The target was an esterase from Burkholderiales, possibly just one domain of it: MVTAVQPASPPPYVFVPRTARPQLLFVLLHGESAQPDQLFALSDAIKQAFPSAVVVIPYAFESAERAGMSGYFWIDPLTSGQMRTAAQEAEHRARRMNQAVSRLAAMVRRLQQQYGITGQQTALAGFSQGASMALEAAHAEPDLAGRILAFSGLYARRPAAVPPATVLHFFHGANDQQVSVDEVESTLARLGELQADATLDVASGIGHELHDALIRQAIVRLQTCVPLRSWEEALSALESDLRNEAQSRNGTNHQLH

The starting binder was a nanobody of 124 residues: QVQLQESGGGLVQAGGSLRLSCAASGRIRLLEAIGWFRQAPGKEREFVAAVGLKKENKYYADSVKGRFTISRDNAKNTVFLQMNSLKPEDTAVYYCAGHRHLRDPQNFGPMYYWGKGTQVTVSS

Here is the predicted structure of the unmutated complex.
């Protein structure tokens, strides 16, 4: 029986290490109305930094052709044309989100099984809608990934909890006109209330784009970076010096001259 | 929204000096510290120096102590890195970075603000 108007999405791009055993899995999720080539620069940076990484760049699930656009969407932006109340429309949209997230999580788990890679060895990265998908998938499946790289995107729904074993890294352009830095900072504040392990890196002079500046920051974060640990040590030393000097002035300066 | 802009990079002979500037704009009062990182081709990004914005205490990586000095012009919200006795191994892109961390009980995750970087090349 042939009744489908829309063909299935093309197969993913898959890059497997030539000489090393696979030890890491990166799944890279493109933005709305886009396709895998949007992520090629990120893929290249990951392959250079992590020679043992499998990098997978799937096509999103829905062709944008019905919307009069090119590329693919994780969740079809069009309503069905049925008359719905606002509450019914919100419920329909939530159901479609849950279905897409479940499908993505299943894809990630199949890849993990295929390459013998755990959630802790897995990173999900996404740009814009793809970032939302990565964040929502990790929320729905708490042991799915050890790291999330969210580029210029936010949760689709305000988070009420976060997976305890997942580190969340947000990367954003200071001049993003589609998702403001204020919204991302508010998200980090909420994640802090939830005691999540989350970071935000903001690049000056960058808009809503997967710019090389954001990619470079992501590589730093992925390396559990010795330079960032040195920065954190410097900040801790600066804070300790402030406390020690305050205590010294208040209680121990017997050698004032 | 905090924005950082580096300037002052360039080409210099070994033993020479350069002064880098980092102009900060926006909600700068939210930052706890401003500092410098660098990244050479094929190497990981490394910390160079930082200054706390309240106390103005300073911290340097061992590799640059005695040669580099970080300072601040409070009136213009500018942080400087004076680099003396430059060596070829100092060749890198230098990034200005700002750090914001709320030490309140709510415990926000760390927020870092980065400039685009400025190239420093030290020829032998």

Both chains are numbered sequentially, without an antibody numbering scheme. All structures and all changes in binding described here were computed, and none was measured.

The site centred on the target's strand from D197 to A203, with helices carrying E185 and L188 on one side and R221, W231 and L238 on the other. The binder's P110 and Y112 in CDR3, together with framework W114, formed backbone hydrogen bonds along target L200, V202 and S204. Binder R27 and R100 made salt bridges to target E185, while F37, F47 and Y59 rested against the region from target P227 to L238.

Round 1 combined G52W in CDR2 with Y113N in CDR3. G52 had only grazed target L238, while Y113 had hydrogen-bonded to target E185 and lain against V202. The variant was expected to be a much weaker binder than the start. It could not be placed reliably on the target. Tryptophan may have crowded the site, or asparagine may have been too short to replace tyrosine, but this round could not separate the two.

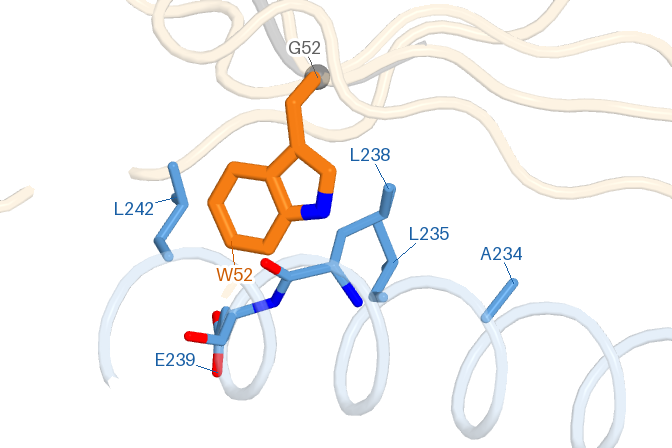
G52W near target L235, L238 and E239, with the variant laid onto the earlier pose, the old side chain in gray, the new one in orange and target residues in blue. Throughout, dashed lines are the polar contacts of just the one model drawn; the text counts only contacts that most of the models share.

Round 2 made K55Y in the starting design, replacing a CDR2 lysine that formed a salt bridge with target E245. Computed binding went down, and the pose became uncertain. Tyrosine has no positive charge to offer a glutamate, which was the likeliest explanation.

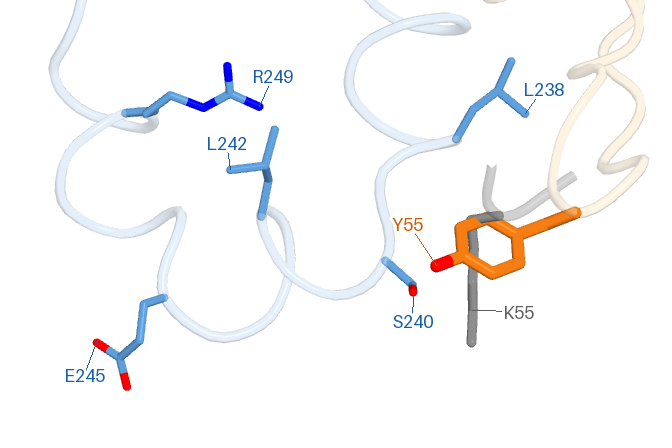
K55Y with target L238, L242, E245 and R249.

In round 3, A33L in CDR1 came with G109A in CDR3. The old residues had made only glancing contact, A33 with target L235 and G109 with target A198. Computed binding went up sharply, and this became the running best. The pose shifted: A109 settled against target L188, L33 found no steady partner, and binder W114 no longer lay against D201. Alanine may have filled a small hydrophobic gap and steadied the loop, but neither mutation was tested alone, so the gain belonged to the pair.

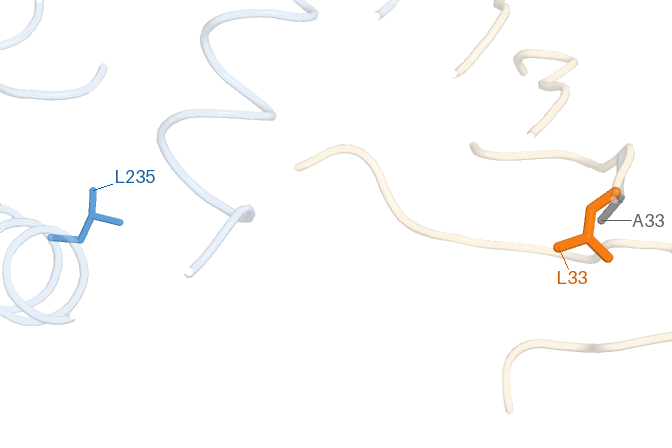
A33L beside target L235.

Round 4 tried F108L and A109M on this new design. F108 had brushed target G192, A196 and A198, and A109 had sat against L188. The pair was expected to be a weaker binder than the running best. M109 reached target L188, L191 and A198, L108 made no lasting contact, and binder Y59 picked up A234. Methionine's wider reach did not bring a net gain, and the contacts did not show which mutation was at fault.

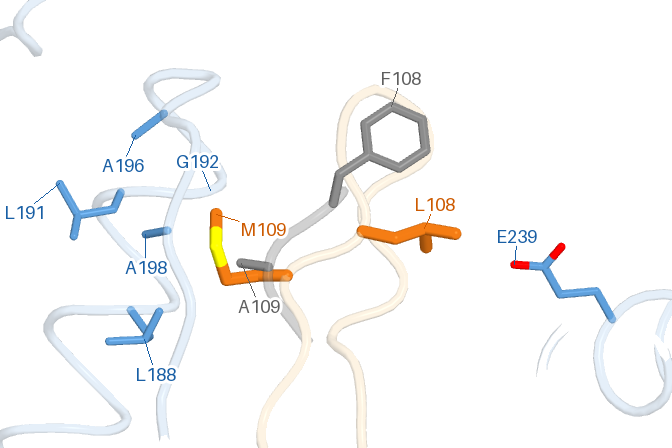
F108L and A109M near target L188, L191, G192 and A198, with the old binder laid onto the new pose.

Round 5 introduced Y113K, at the tyrosine that touched both E185 and V202 on the target. Computed binding went down steeply, and no dependable pose emerged. Lysine could in principle pair with E185, but its flexible chain was probably a poor substitute for a flat ring lying on V202.

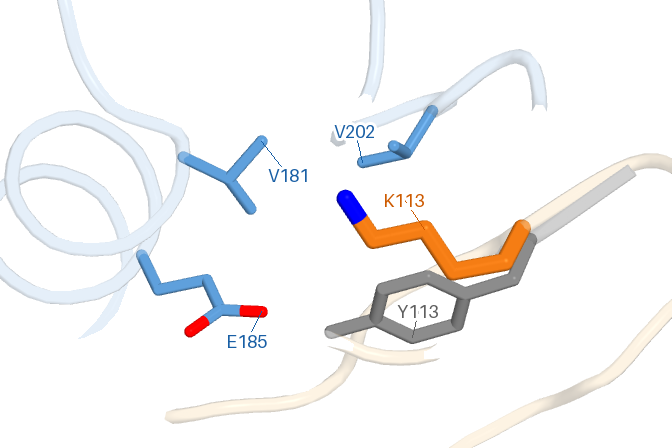
Y113K near target V181, E185 and V202, with the variant laid onto the earlier pose.

Round 6 reversed a CDR3 charge with R100E, where the arginine had formed a salt bridge with target E185. The result was expected to be a far weaker binder, and its position on the target was unresolved. The mutation presumably turned an attraction into a repulsion between two carboxylates.

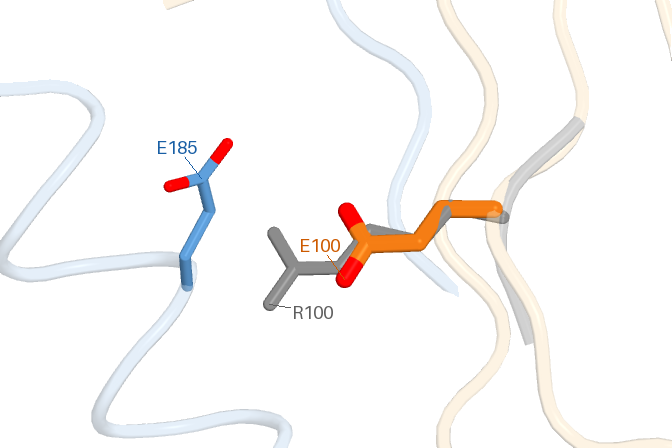
R100E and target E185, with the variant laid onto the earlier pose.

Round 7 paired A109R with M111I. A109 had touched target L188, and M111 had rested on E185 and L200. Against the running best, computed binding went down a long way. R109 contacted L188 and A198 and hydrogen-bonded to the backbone of A196, and binder L102 gained contact with A189. However, I111 kept only L200, and binder P110 lost its backbone hydrogen bond to that residue. A bulky arginine on one side of P110, a branched isoleucine on the other, or both may have disturbed the strand pairing.

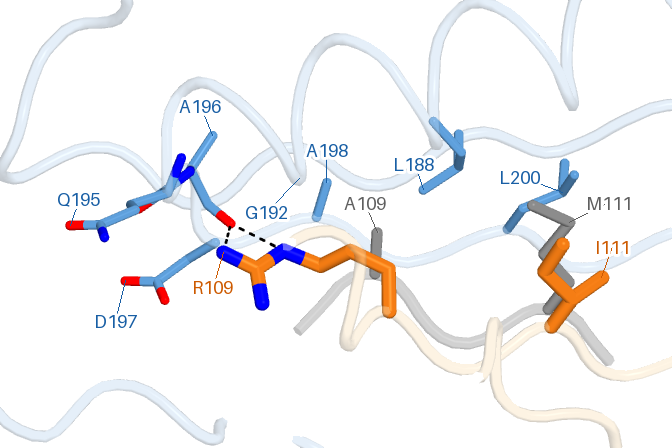
A109R and M111I with target L188, A196, A198 and L200.

Round 8 tested Y112R. The tyrosine had made backbone hydrogen bonds with target L200 and V202, and its side chain had lain against R221. This variant was expected to be a much weaker binder, and it had no well-defined pose. Losing the ring and placing a positive charge beside R221 may both have contributed.

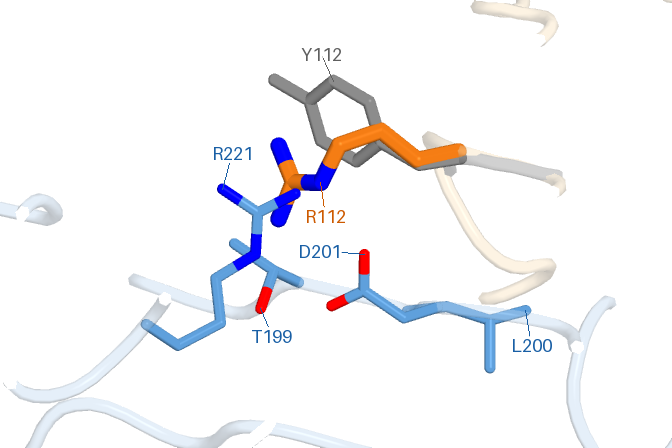
Y112R near target L200, D201 and R221, with the variant laid onto the earlier pose.

Round 9 returned to Y113N, this time alone on the running best, where Y113 still contacted target E185 and V202. Computed binding went down sharply, again without a trustworthy pose. Asparagine can form hydrogen bonds but probably lacked the reach and surface to serve both partners. This mutation alone could therefore have accounted for round 1, leaving the effect of G52W unknown.

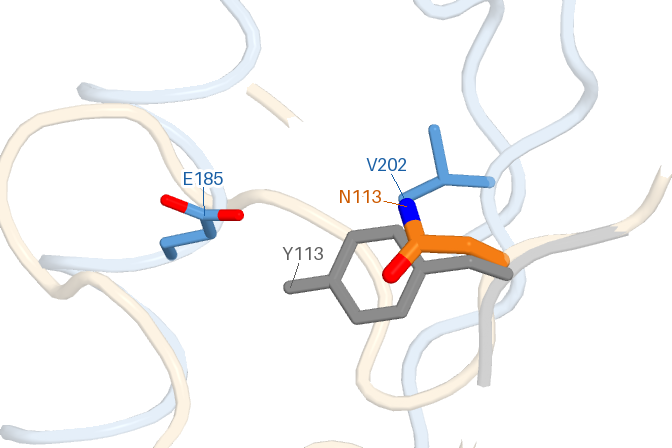
Y113N with target E185 and V202, the variant laid onto the earlier pose.

Round 10 combined Q106L and Y112I. Q106 had skimmed target G192 and Q195, while Y112 had paired with the strand and touched R221. The combination was expected to be a weaker binder. L106 had no steady contact, and I112 kept both backbone bonds but lost R221. Elsewhere, binder F37, Y59 and W114 gained contact with target P227, A234 and D201, respectively. The result suggested that tyrosine supplied something beyond its backbone, although Q106L may have shared the cost.

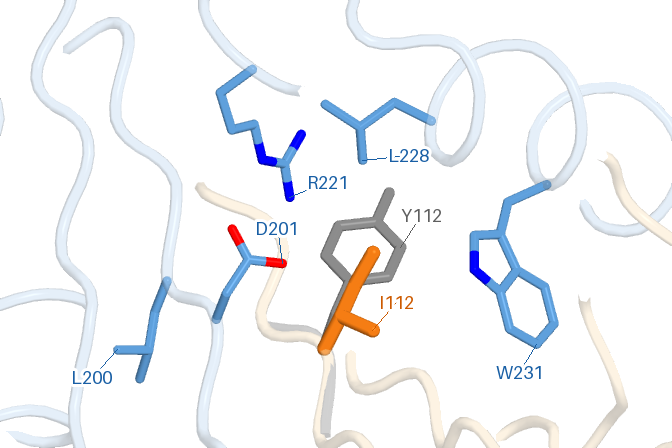
Y112I near target L200, R221 and W231, with the old binder laid onto the new pose.

Round 11 removed a CDR1 side chain with R27G. In the running best, this arginine was only in loose contact with target D182 and E185. Computed binding stayed about level, and the mutation was not kept. G27 made no steady contact, binder F47 and Y59 gained target W231 and A234, and N107 lost G192. In this pose, R27 apparently contributed much less than R100 did.

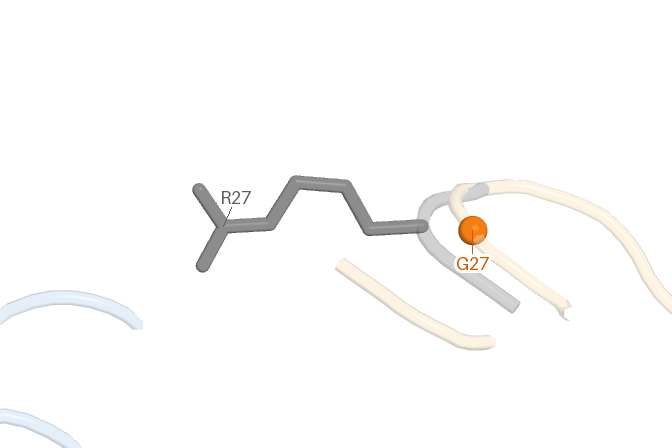
R27G with the old binder laid onto the new pose and no target residue near enough to be drawn.

Round 12 made F108R, replacing the phenylalanine that had lightly touched target G192, A196 and A198. The variant was expected to be a stronger binder and became the running best. R108 lay against target D197 and formed a backbone hydrogen bond with A198, while binder W114 regained its contact against D201. The new bond extended the pairing along the strand. Arginine probably suited this polar, acidic spot better than phenylalanine or the earlier leucine, though no salt bridge was seen.

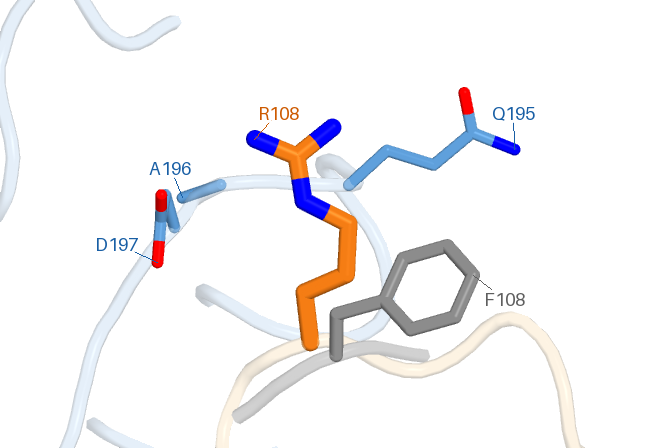
F108R near target Q195, A196 and D197, with the old binder laid onto the new pose.

Round 13 added H99K in CDR3, where histidine had rested against target W231 and L235. Computed binding went up, and this design took over as the running best. The pose shifted, K99 had no steady target contact, and binder A109 left L188 and now touched A198. The mutated residue's contacts did not explain the gain. Removing the histidine ring may have let the binder settle differently, with Y112 now reaching target W231 and E232.

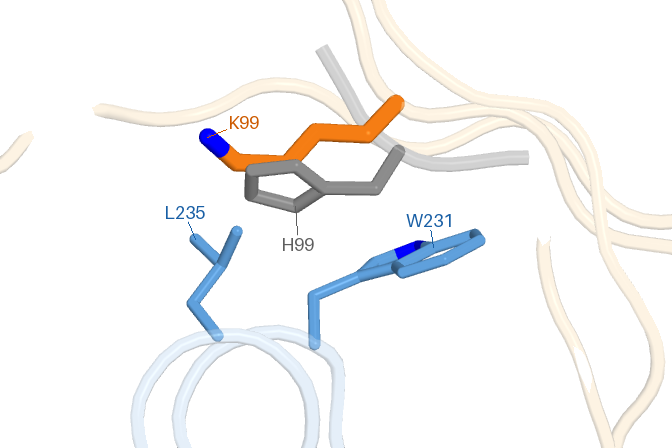
H99K beside target W231 and L235.

Round 14 tried Y113L, with the tyrosine still hydrogen-bonded to target E185 and lying on V202. It was expected to be a far weaker binder than the running best, and could not be positioned with confidence. Leucine offered a hydrophobic surface but no side-chain hydrogen bond. Taken with lysine and asparagine, this suggested that the position needed both the ring and the hydroxyl of tyrosine.

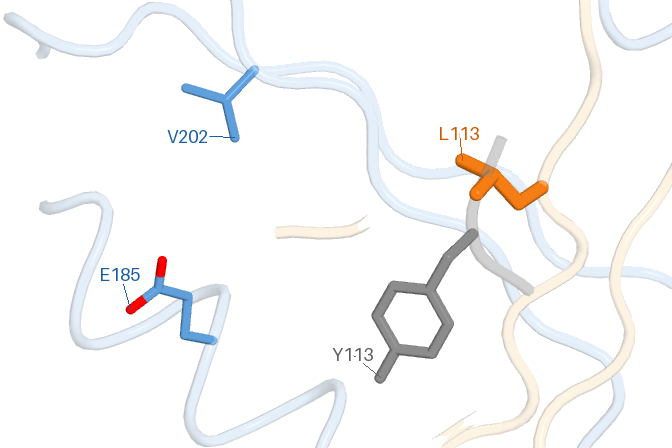
Y113L with target E185 and V202.

Round 15 brought together A109L and Y112D. A109 had touched target A198. Y112, besides its backbone bonds, had lain against R221 and W231 and hydrogen-bonded to E232. Computed binding went down heavily, and the pose was undetermined. Aspartate might have complemented R221, but it gave up the ring and could have been repelled by D201 or E232. Leucine may also have been too large at 109, so the loss could not be assigned to either alone.

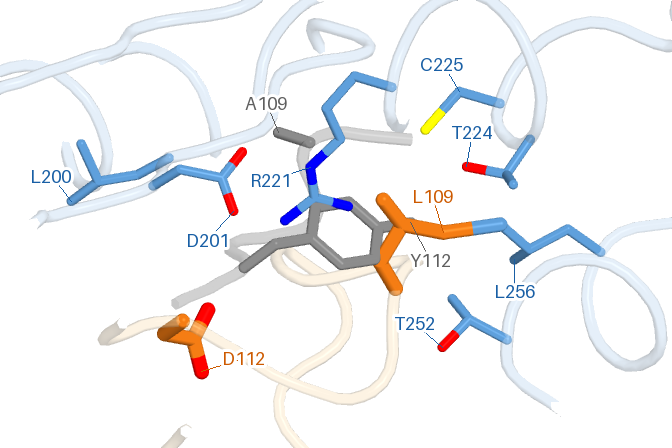
A109L and Y112D, with target L200, D201 and R221 among the residues drawn.

Round 16 made N107L, at a CDR3 asparagine that had just reached target G192. The variant was expected to be a weaker binder. L107 sat more closely against G192 and the pose shifted. Binder L33, F37 and F47 gained target L235, L228 and S230, respectively, while E44 lost L228. These contacts gave no clear cause, though a glycine next to acidic E193 may have offered leucine little hydrophobic surface.

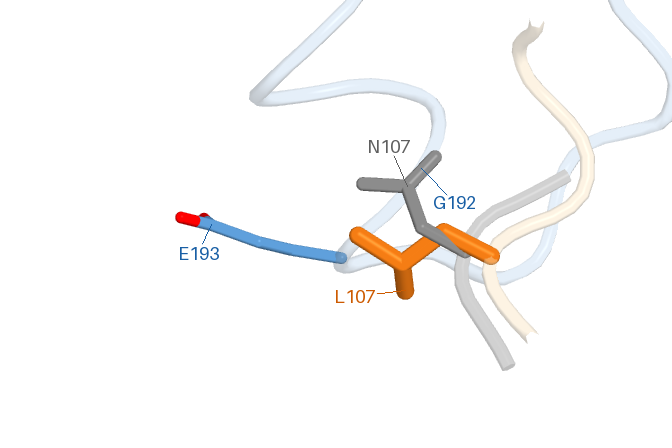
N107L beside target G192 and E193.

The best design overall was the one from round 13, carrying A33L, H99K, F108R and G109A: QVQLQESGGGLVQAGGSLRLSCAASGRIRLLELIGWFRQAPGKEREFVAAVGLKKENKYYADSVKGRFTISRDNAKNTVFLQMNSLKPEDTAVYYCAGKRHLRDPQNRAPMYYWGKGTQVTVSS

It was expected to be a much stronger binder than the start, and its interface was predicted with confidence. In it, R108 also hydrogen-bonded to the backbone of target Q195, and R27 again formed salt bridges with D182 and E185.

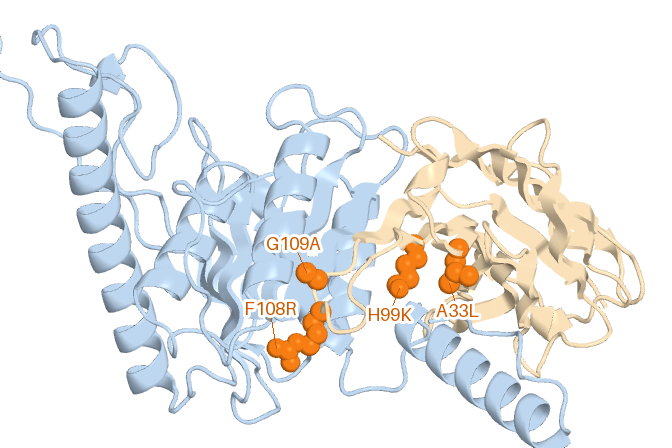
The whole final complex, with the target in pale blue, the binder in pale orange and the side chains that differ from the start as orange spheres.

Taken together, the predictions favored a binder that paired its backbone with the target from A198 to S204, through positions 108, 110, 112 and 114. They favored tyrosine at 113 to span target E185 and V202, tyrosine at 112 against R221, W231 and E232, and arginine at 100 opposite E185. Arginine was preferred at 108 beside D197, and lysine over histidine at 99, for less evident reasons. Alanine at 109, leucine at 33 and methionine at 111 belonged to the best design, but were only tested in paired mutations.

The predictions argued against an acid at 100, against every replacement tried for either tyrosine, and against leucine at 107 or, in the starting pose, tyrosine at 55. Every variant with a residue larger than alanine at 109 also fared worse, though always alongside another mutation. Added hydrophobic contact was a poor guide on this target, and the favored designs kept the strand pairing and the polar contacts to E185 intact.